# Antibody mutations at the RimM interface

The target was ribosome maturation factor RimM from a Gammaproteobacteria bacterium.

Target sequence (residues unprefixed): MPEPGSCQGRDVVQVGTVTGVFGLKGWVKVFSYTDPIESIVDYQPWLIKRGESEQLAEVAQARCQSKKIQVRMRGYDTRDQAEALVGMEIWVERQLFSALDEDEYYWFELKGLAVVNELNERLGTMDSVLETGANDVLVVVPDPTSIDQQERLIPYVQSEVVNKVDLKSGLIRVNWPRDY

Starting Fv (heavy chain H:, light chain L:, each numbered sequentially): VH: QVQLTESGPGLVAPSQSLSITCTVSGFDWDLFRAHWVRQPPGKGLEWLVVISASGRTNYNSALKSRLSISKDNSKSQVFLKMNSLQTDDTAMYYCARGPFFPYWGQGTTLTVSS VL: DIELTQSPATLSVTPGDSVSLSCRASQSVSFLMHWYQQKSHESPRLLIKYITFKASGIPSRFSGSGSGTDFTLSINSVETEDFGMYFCQQSLIPRSTFGGGTKLEIK

In silico complex, binder last:
């Protein structure tokens, strides 16, 4: 029987990270892996963790300004308290997600997928996501079956750059020439 | 502090429509779930509808053909509309901040009577 | 939808008695179960969130327990101010549901 406030024995997924502090009143910046990014606050409670340390966190206030999520967690009311949260991962129960939104996917679902361009050239394997303040960027690393040994930074722009994410086939299809 | 205040028409005739407003202070509704819950006299709580932080809506399946929810972030307001009122829609109507409800409005009474 | 069944519907007790109120879910709601108290002519008041965590200002005589589908609210030594309605609520799915309530009344 899982205890409240623990990830052990629970089916949980990471939906974001705490990336920094904002101001003096306990607010933190959050990088959301959800799409739209505001959905991260709909999935509660948050289980925040760093290494083996984990605890339940309650969102007291949230706002989105210029595609940035800012959150004040209950009990963290000063900048020093907020600094302790920086670098923590944000996890939620998988059961909180709707199965009805088939075109929605999270960064953890993209890791390890093959990235293939419009000419069926394998550009590499999706490894991680970089936050840039504008569009997020897929870090695509070469693998033994890649067309070359170049690491690529591919902007995550649906329809313009990323045409299709096919989780069943394990593919991300992009409009990205090999020489970009 | 966080406050939710419902306002509505009080008395409405059958077959007419209800519009109730929840006015919120102390937090930004565009990033929190807002719920409507009603309670007929002497009965339990009946959940009606939610609008999520991202704007998605979910409705009580038995009532969804008659319900709508919307919000106006610039006015910190959440709106409930219910069409085709019947006498058994008589109830206290509450707005509440979700997904669990630490904050409730005081409620507004709707009486549906000819 | 997830159905929550509360029992008993009415519980008649004398102040000082200890009582338990039951809430059973039609399917697992994990730990996402919450309890509310409602006194006559008042809005509901959050008592307990996430099965066991008391809300701010809730007396120590209130406690919660359970898991998955079977949940209990316990009141150790009921006081006169505790009489009223008690509701459980799940927050696992957006279509949040309440139990039918238990009325705690003076014998």

All structures and binding changes were computed predictions, not laboratory measurements.

## The loops facing E93, E58 and D42

Step 1 examined L:L32H + L:K49R. Predicted binding was enhanced, and the variant became the current lead. In CDR-L1, histidine traded leucine's packing on P45 and L96 for a hydrogen bond to E93. The framework arginine kept lysine's salt bridge to E58 and added packing on E58 and R74, despite sharing R74's charge.

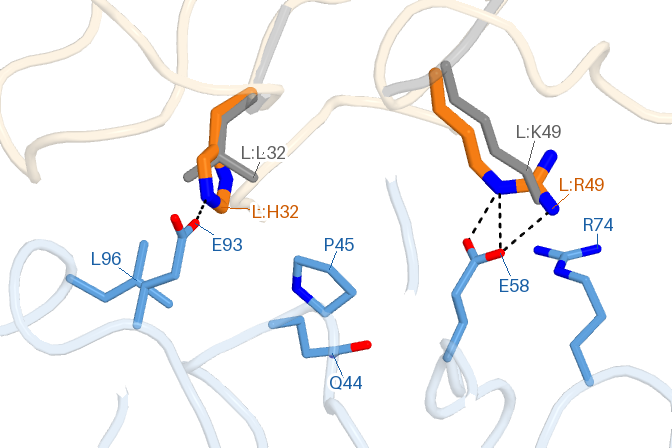
L:L32H + L:K49R near E58, R74 and E93, with old side chains gray, new ones orange and target residues blue. Here and below, any dashes link polar atoms that lie close in one sampled model; the text counts only contacts that most of the models share.

In step 2, predicted affinity following H:L31G + H:R33Q + H:S54A + L:F31I turned out higher, and all four were kept. Glycine gave up leucine's packing on E38, A62 and R63, while glutamine hydrogen-bonded to the backbone of D42, where arginine had only packed. H:A54 settled against E38 and S39, which serine had not, and bonded to D42 through its backbone. L:I31 retained just R10 and P45 from phenylalanine's wider footprint. The shorter side chains may have let the heavy loops seat better.

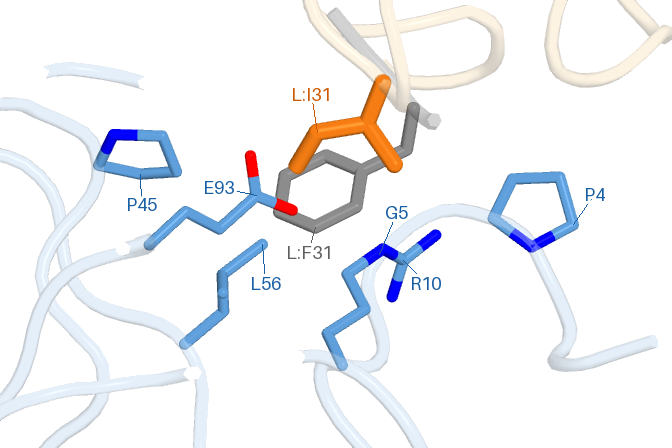
L:F31I beside R10, P45 and E93.

When step 3 introduced H:G31N + H:R56M + H:F100Y + L:L92W, modelled binding declined, and the lead stood. Asparagine bonded to the A62 backbone, tyrosine bonded to E58, and tryptophan extended leucine's Q95 contact to E93 and L96. However, methionine could not make arginine's hydrogen bonds to S39 and Y43, and the pose shifted, perhaps outweighing those gains.

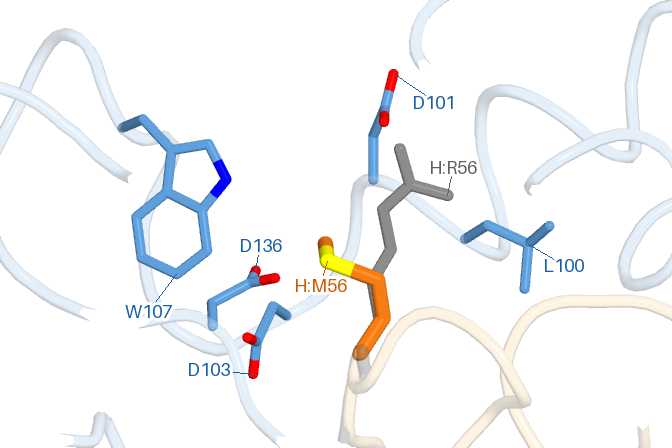
H:R56M near L100, D101 and D103, with the old binder laid onto the new pose.

With L:Y50R + L:F53I in place in step 4, the binder was predicted to underperform the current lead and was dropped. Arginine kept tyrosine's P45 contact and formed a salt bridge to E58, but L:R49 stopped packing there, suggesting that the neighboring arginines competed. Isolated from the target, isoleucine lost even phenylalanine's faint touch on G5.

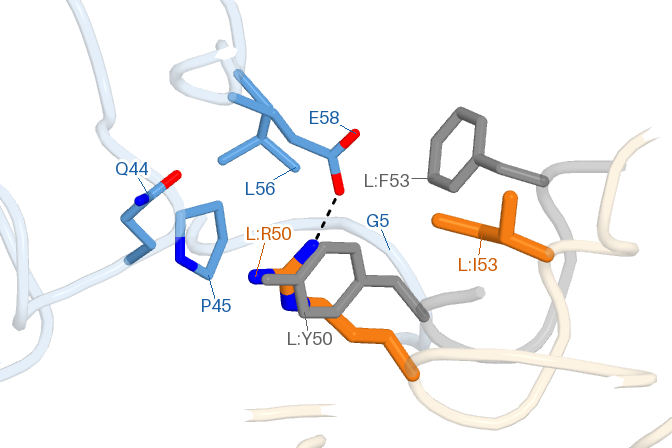
L:Y50R + L:F53I near P45, L56 and E58.

In step 5, H:S52K + H:N58Y, both in CDR-H2, was likely a wash by prediction, leaving the lead unchanged. Lysine replaced serine's hydrogen bond to D42 with packing but no salt bridge. Tyrosine only grazed S98, where asparagine had no lasting contact, and H:R56 lost its bond to Y43.

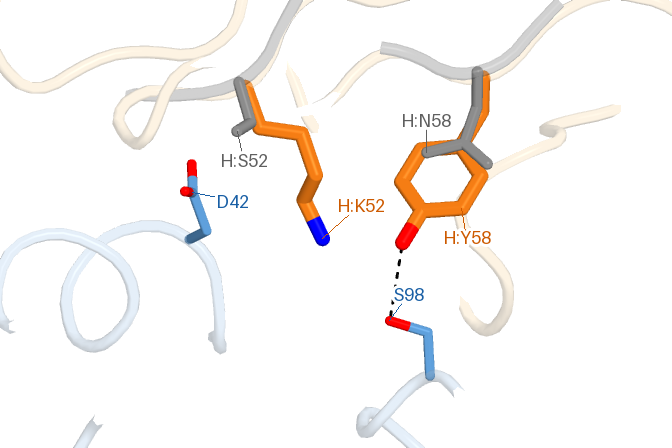
H:S52K + H:N58Y near D42 and S98.

## CDR-H1 and the Q61–C64 strand

In step 6, the computed effect of H:D28E + H:D30S + H:N58Y was positive, and all three were carried forward. The longer glutamate reached R63, which aspartate had not. H:S30 turned a glancing contact into packing on C64 and a hydrogen bond to its backbone. H:G26 also gained a backbone bond to Q61. Since H:Y58 made no stable contact, the benefit probably came from CDR-H1 fitting the strand's exposed edge.

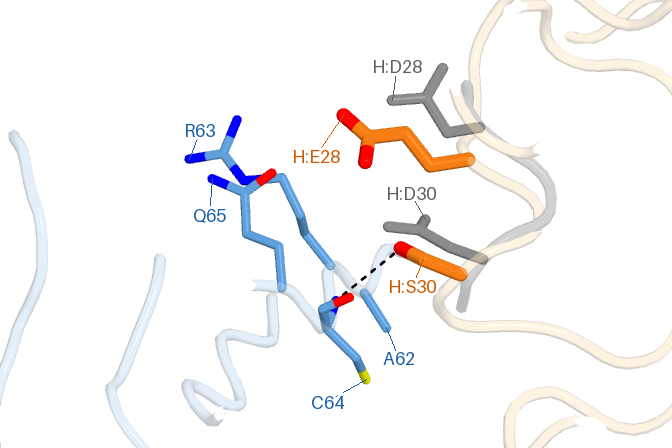
H:D30S + H:D28E along A62, R63, C64 and Q65.

Step 7 examined H:G26Y + L:P94Y. Predicted binding was diminished, and neither was kept. H:Y26 merely brushed Q61, losing glycine's backbone bond. In CDR-L3, where proline had skimmed A99, tyrosine reached Y43 and hydrogen-bonded to D42. H:S52 lost its own D42 bond, so the newcomer may simply have displaced an existing partner.

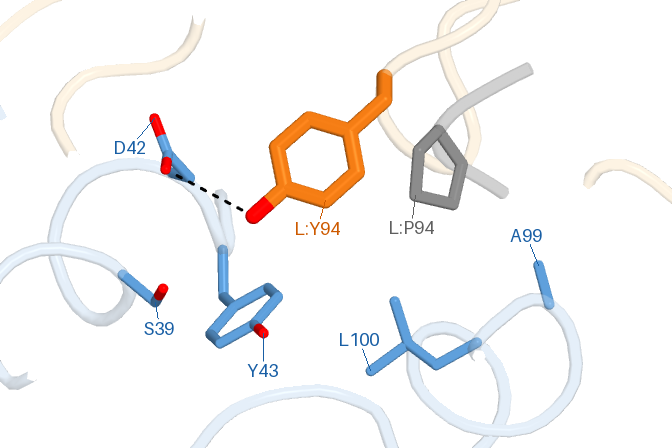
L:P94Y near D42, Y43 and A99.

In step 8, predicted affinity following H:G31Y + H:F32L + H:A54K + L:Y50I turned out far lower, and the variant was discarded. No reliable binding orientation emerged, so new contacts could not be read. The mutations had removed aromatic rings from the V59–A62 stretch and P45, and put large residues where small ones faced A62 and E38. Lost packing and crowding were both plausible causes.

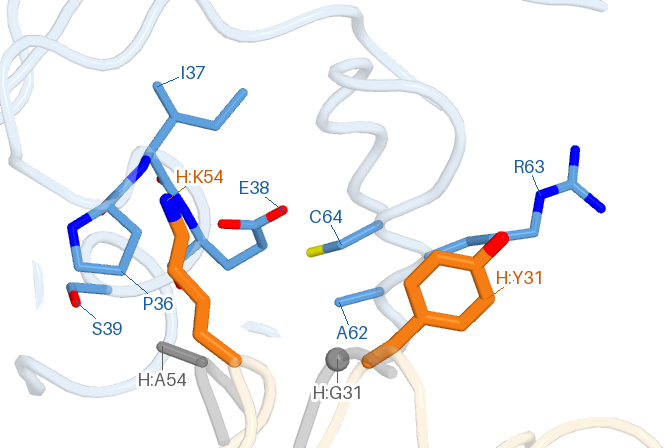
H:A54K + H:G31Y near E38, S39 and A62, with the variant laid onto the earlier pose.

When step 9 introduced H:F27N + H:F32I + H:S52K + L:H32K, modelled binding declined sharply, and the lead stayed. Again the complex could not be placed with confidence. H:F27 had hardly met Q61, and H:S52K had been tolerated in step 5. Suspicion therefore fell mainly on losing H:F32's strand packing or L:H32's contacts with E93 and L96, although H:F27 might have supported its loop.

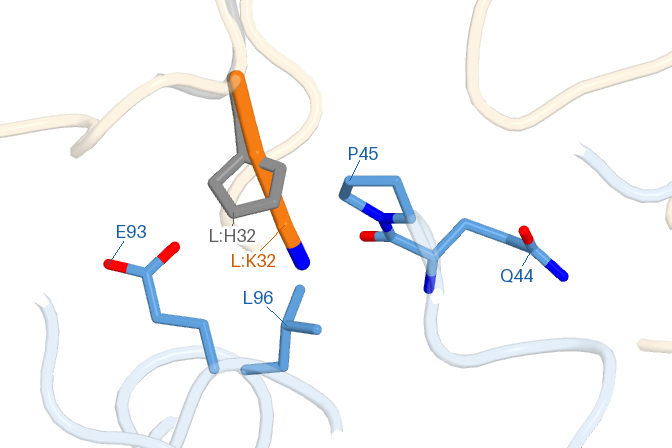
L:H32K near E93 and L96, with the variant laid onto the earlier pose.

With H:S30W + H:Q33N + H:A53H in place in step 10, the binder was predicted to underperform the current lead by far and was rejected. Tryptophan spread over E38, V41 and A62–C64 but lost serine's bond to C64. Histidine added contacts around E38 while still bonding to D42, whereas the shorter asparagine lost glutamine's bond to the D42 backbone. The H:G26 and H:S52 bonds also disappeared, suggesting that bulk had disrupted a close polar fit.

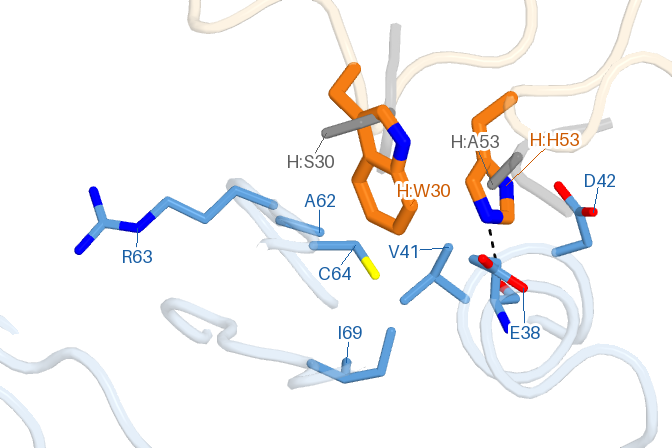
H:S30W + H:A53H near E38, V41, D42 and C64.

## The patches around E104, P45 and A62

In step 11, H:R56I + H:R97L was likely a setback for modelled binding and was not retained. Isoleucine packed on P36 but could not replace arginine's salt bridge to E104. In CDR-H3, leucine gave up only a marginal contact with A60. CDR-H1 also rearranged, losing the H:G26 bond, so the missing salt bridge may not have been the whole explanation.

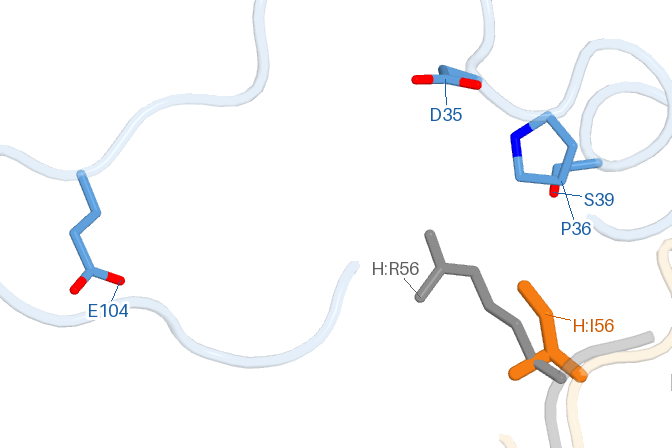
H:R56I near P36, S39 and E104.

In step 12, the computed effect of L:Y50W + L:L92F was neutral, so the lead was unchanged. Tryptophan extended tyrosine's P45 packing to Q44 and E58, and phenylalanine added L96 to leucine's Q95 contact. H:P99 meanwhile left Q44. The larger rings apparently fitted without offering a net benefit.

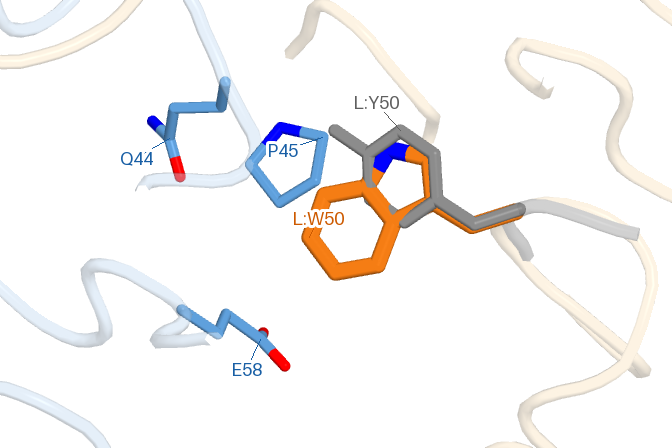
L:Y50W against Q44, P45 and E58.

Step 13 examined H:G31Q + L:P94V. Predicted binding was diminished, and both were set aside. Glutamine bonded to the A62 backbone and valine packed on A99, firming up previously faint contacts. Yet H:G26, H:E28 and H:S30 lost contacts with Q61, R63 and C64, respectively. A side chain at H:31 may have nudged the loop away from the strand.

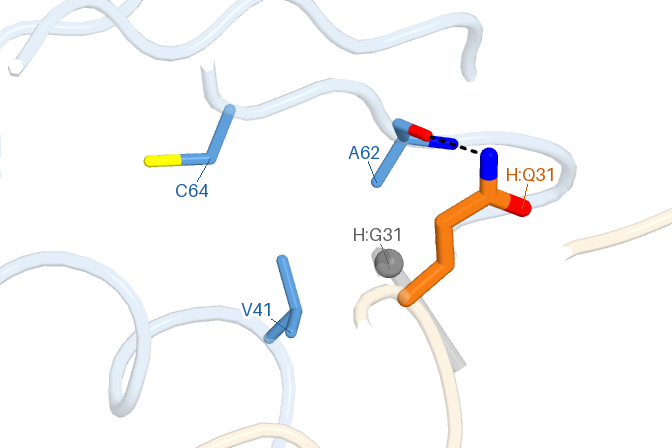
H:G31Q near V41, A62 and C64.

In step 14, predicted affinity following H:F100E + L:F53W turned out higher, making this the current lead. In CDR-L2, tryptophan extended phenylalanine's L56 contact across A57 and E58, while L:Y50 gained Q44. L:R49 stopped packing on E58 but no longer sat near the like-charged R74. Glutamate lost phenylalanine's slight touch on E58, leaving the broader ring as the likelier, though unisolated, contributor.

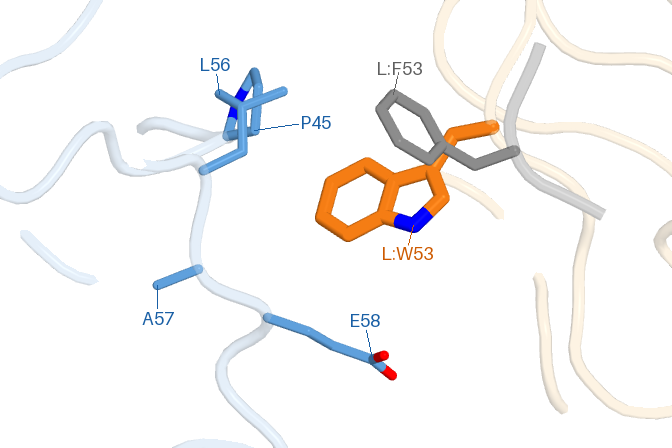
L:F53W near L56, A57 and E58.

When step 15 introduced H:G26R + H:F32G, modelled binding declined steeply, and the lead was kept. Neither new residue held the target, so the bond to Q61 and the ring's packing on Q61 and A62 vanished. The pose shifted, bringing H:R97 near R74 and H:E100 near E58, both potentially repulsive pairings.

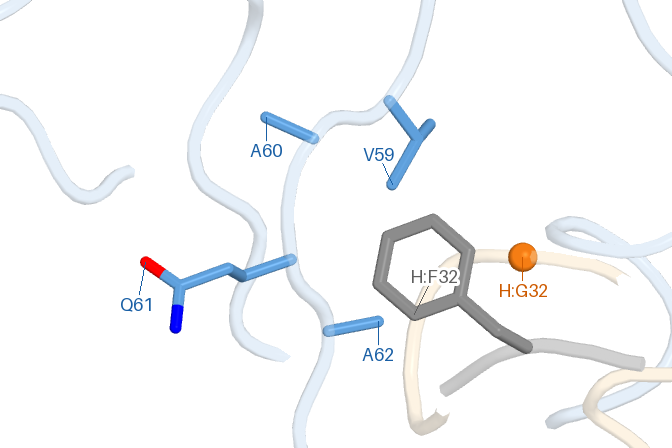
H:F32G beside V59, A60, Q61 and A62.

With L:Y50F + L:P94Y in place in step 16, the binder was predicted to underperform the current lead and was not adopted. Phenylalanine preserved tyrosine's packing on Q44 and P45. L:Y94 reached D42 instead of lying near A99 and L100 as proline had, and H:S52 again lost its hydrogen bond. That echo of step 7 pointed to crowding around D42.

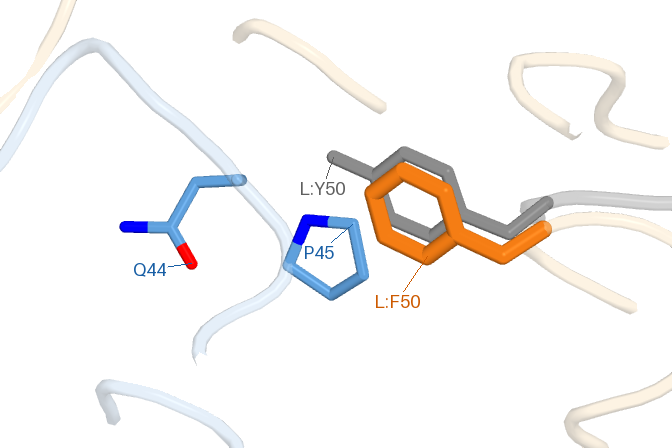
L:Y50F against Q44 and P45.

In step 17, H:G26W + H:G31V + H:Y58L was likely a major setback for modelled binding and was discarded. Tryptophan lost glycine's bond to Q61, and leucine lost tyrosine's light touch on L100. Valine pressed onto A62–C64, which glycine had only skirted, but the pose shifted and H:E28 and H:S30 lost their strand contacts. The loop seemed to have little room for either larger residue.

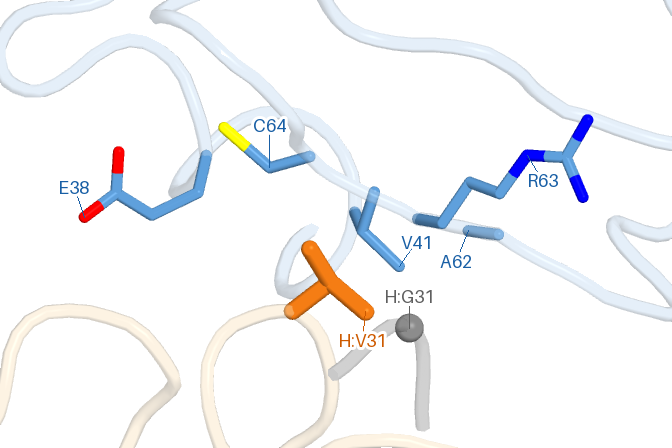
H:G31V near A62, R63 and C64.

## The assembled interface

The best design came from step 14 and combined the mutations of steps 1, 2, 6 and 14. It was predicted to bind far better than the start, with a confidently modelled interface.

Final sequence: VH: QVQLTESGPGLVAPSQSLSITCTVSGFEWSGFQAHWVRQPPGKGLEWLVVISAAGRTYYNSALKSRLSISKDNSKSQVFLKMNSLQTDDTAMYYCARGPEFPYWGQGTTLTVSS VL: DIELTQSPATLSVTPGDSVSLSCRASQSVSIHMHWYQQKSHESPRLLIRYITWKASGIPSRFSGSGSGTDFTLSINSVETEDFGMYFCQQSLIPRSTFGGGTKLEIK

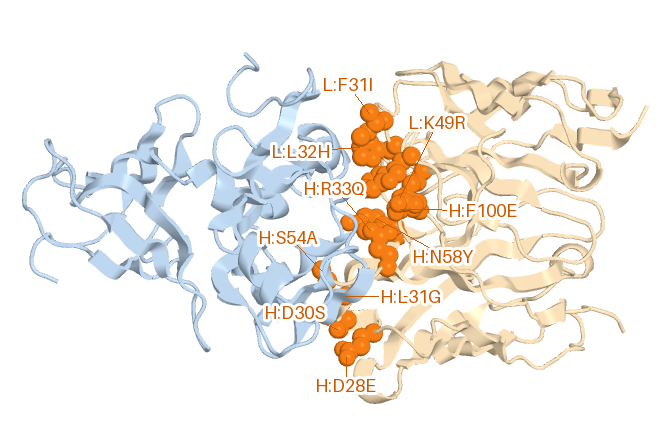
The final complex, with the target pale blue, the binder pale orange and side chains differing from the start as orange spheres.

Because mutations always came in groups, individual preferences remained inferences. Along Q61–C64, the predictions favored glycines at H:26 and H:31, glutamate at H:28 against R63, a small hydrogen-bonding serine at H:30 and phenylalanine at H:32. Around D42, they favored glutamine at H:33 and small residues at H:52–54, although lysine was tolerated at H:52. Arginine at H:56 supplied the charge to pair with E104.

On the light chain, the predictions favored hydrogen bonds to E93 from L:S30 and L:H32, isoleucine at L:31 against R10 and P45, and arginine at L:49 opposite E58. Aromatic rings suited L:50 over Q44 and P45, and L:53 over L56–E58, while leucine sufficed at L:92 against Q95.

The predictions disfavored replacing H:F32, H:R56 or L:P94, enlarging either CDR-H1 glycine, and adding bulk that gained local contacts at the cost of the hydrogen bonds to Q61, C64 and D42.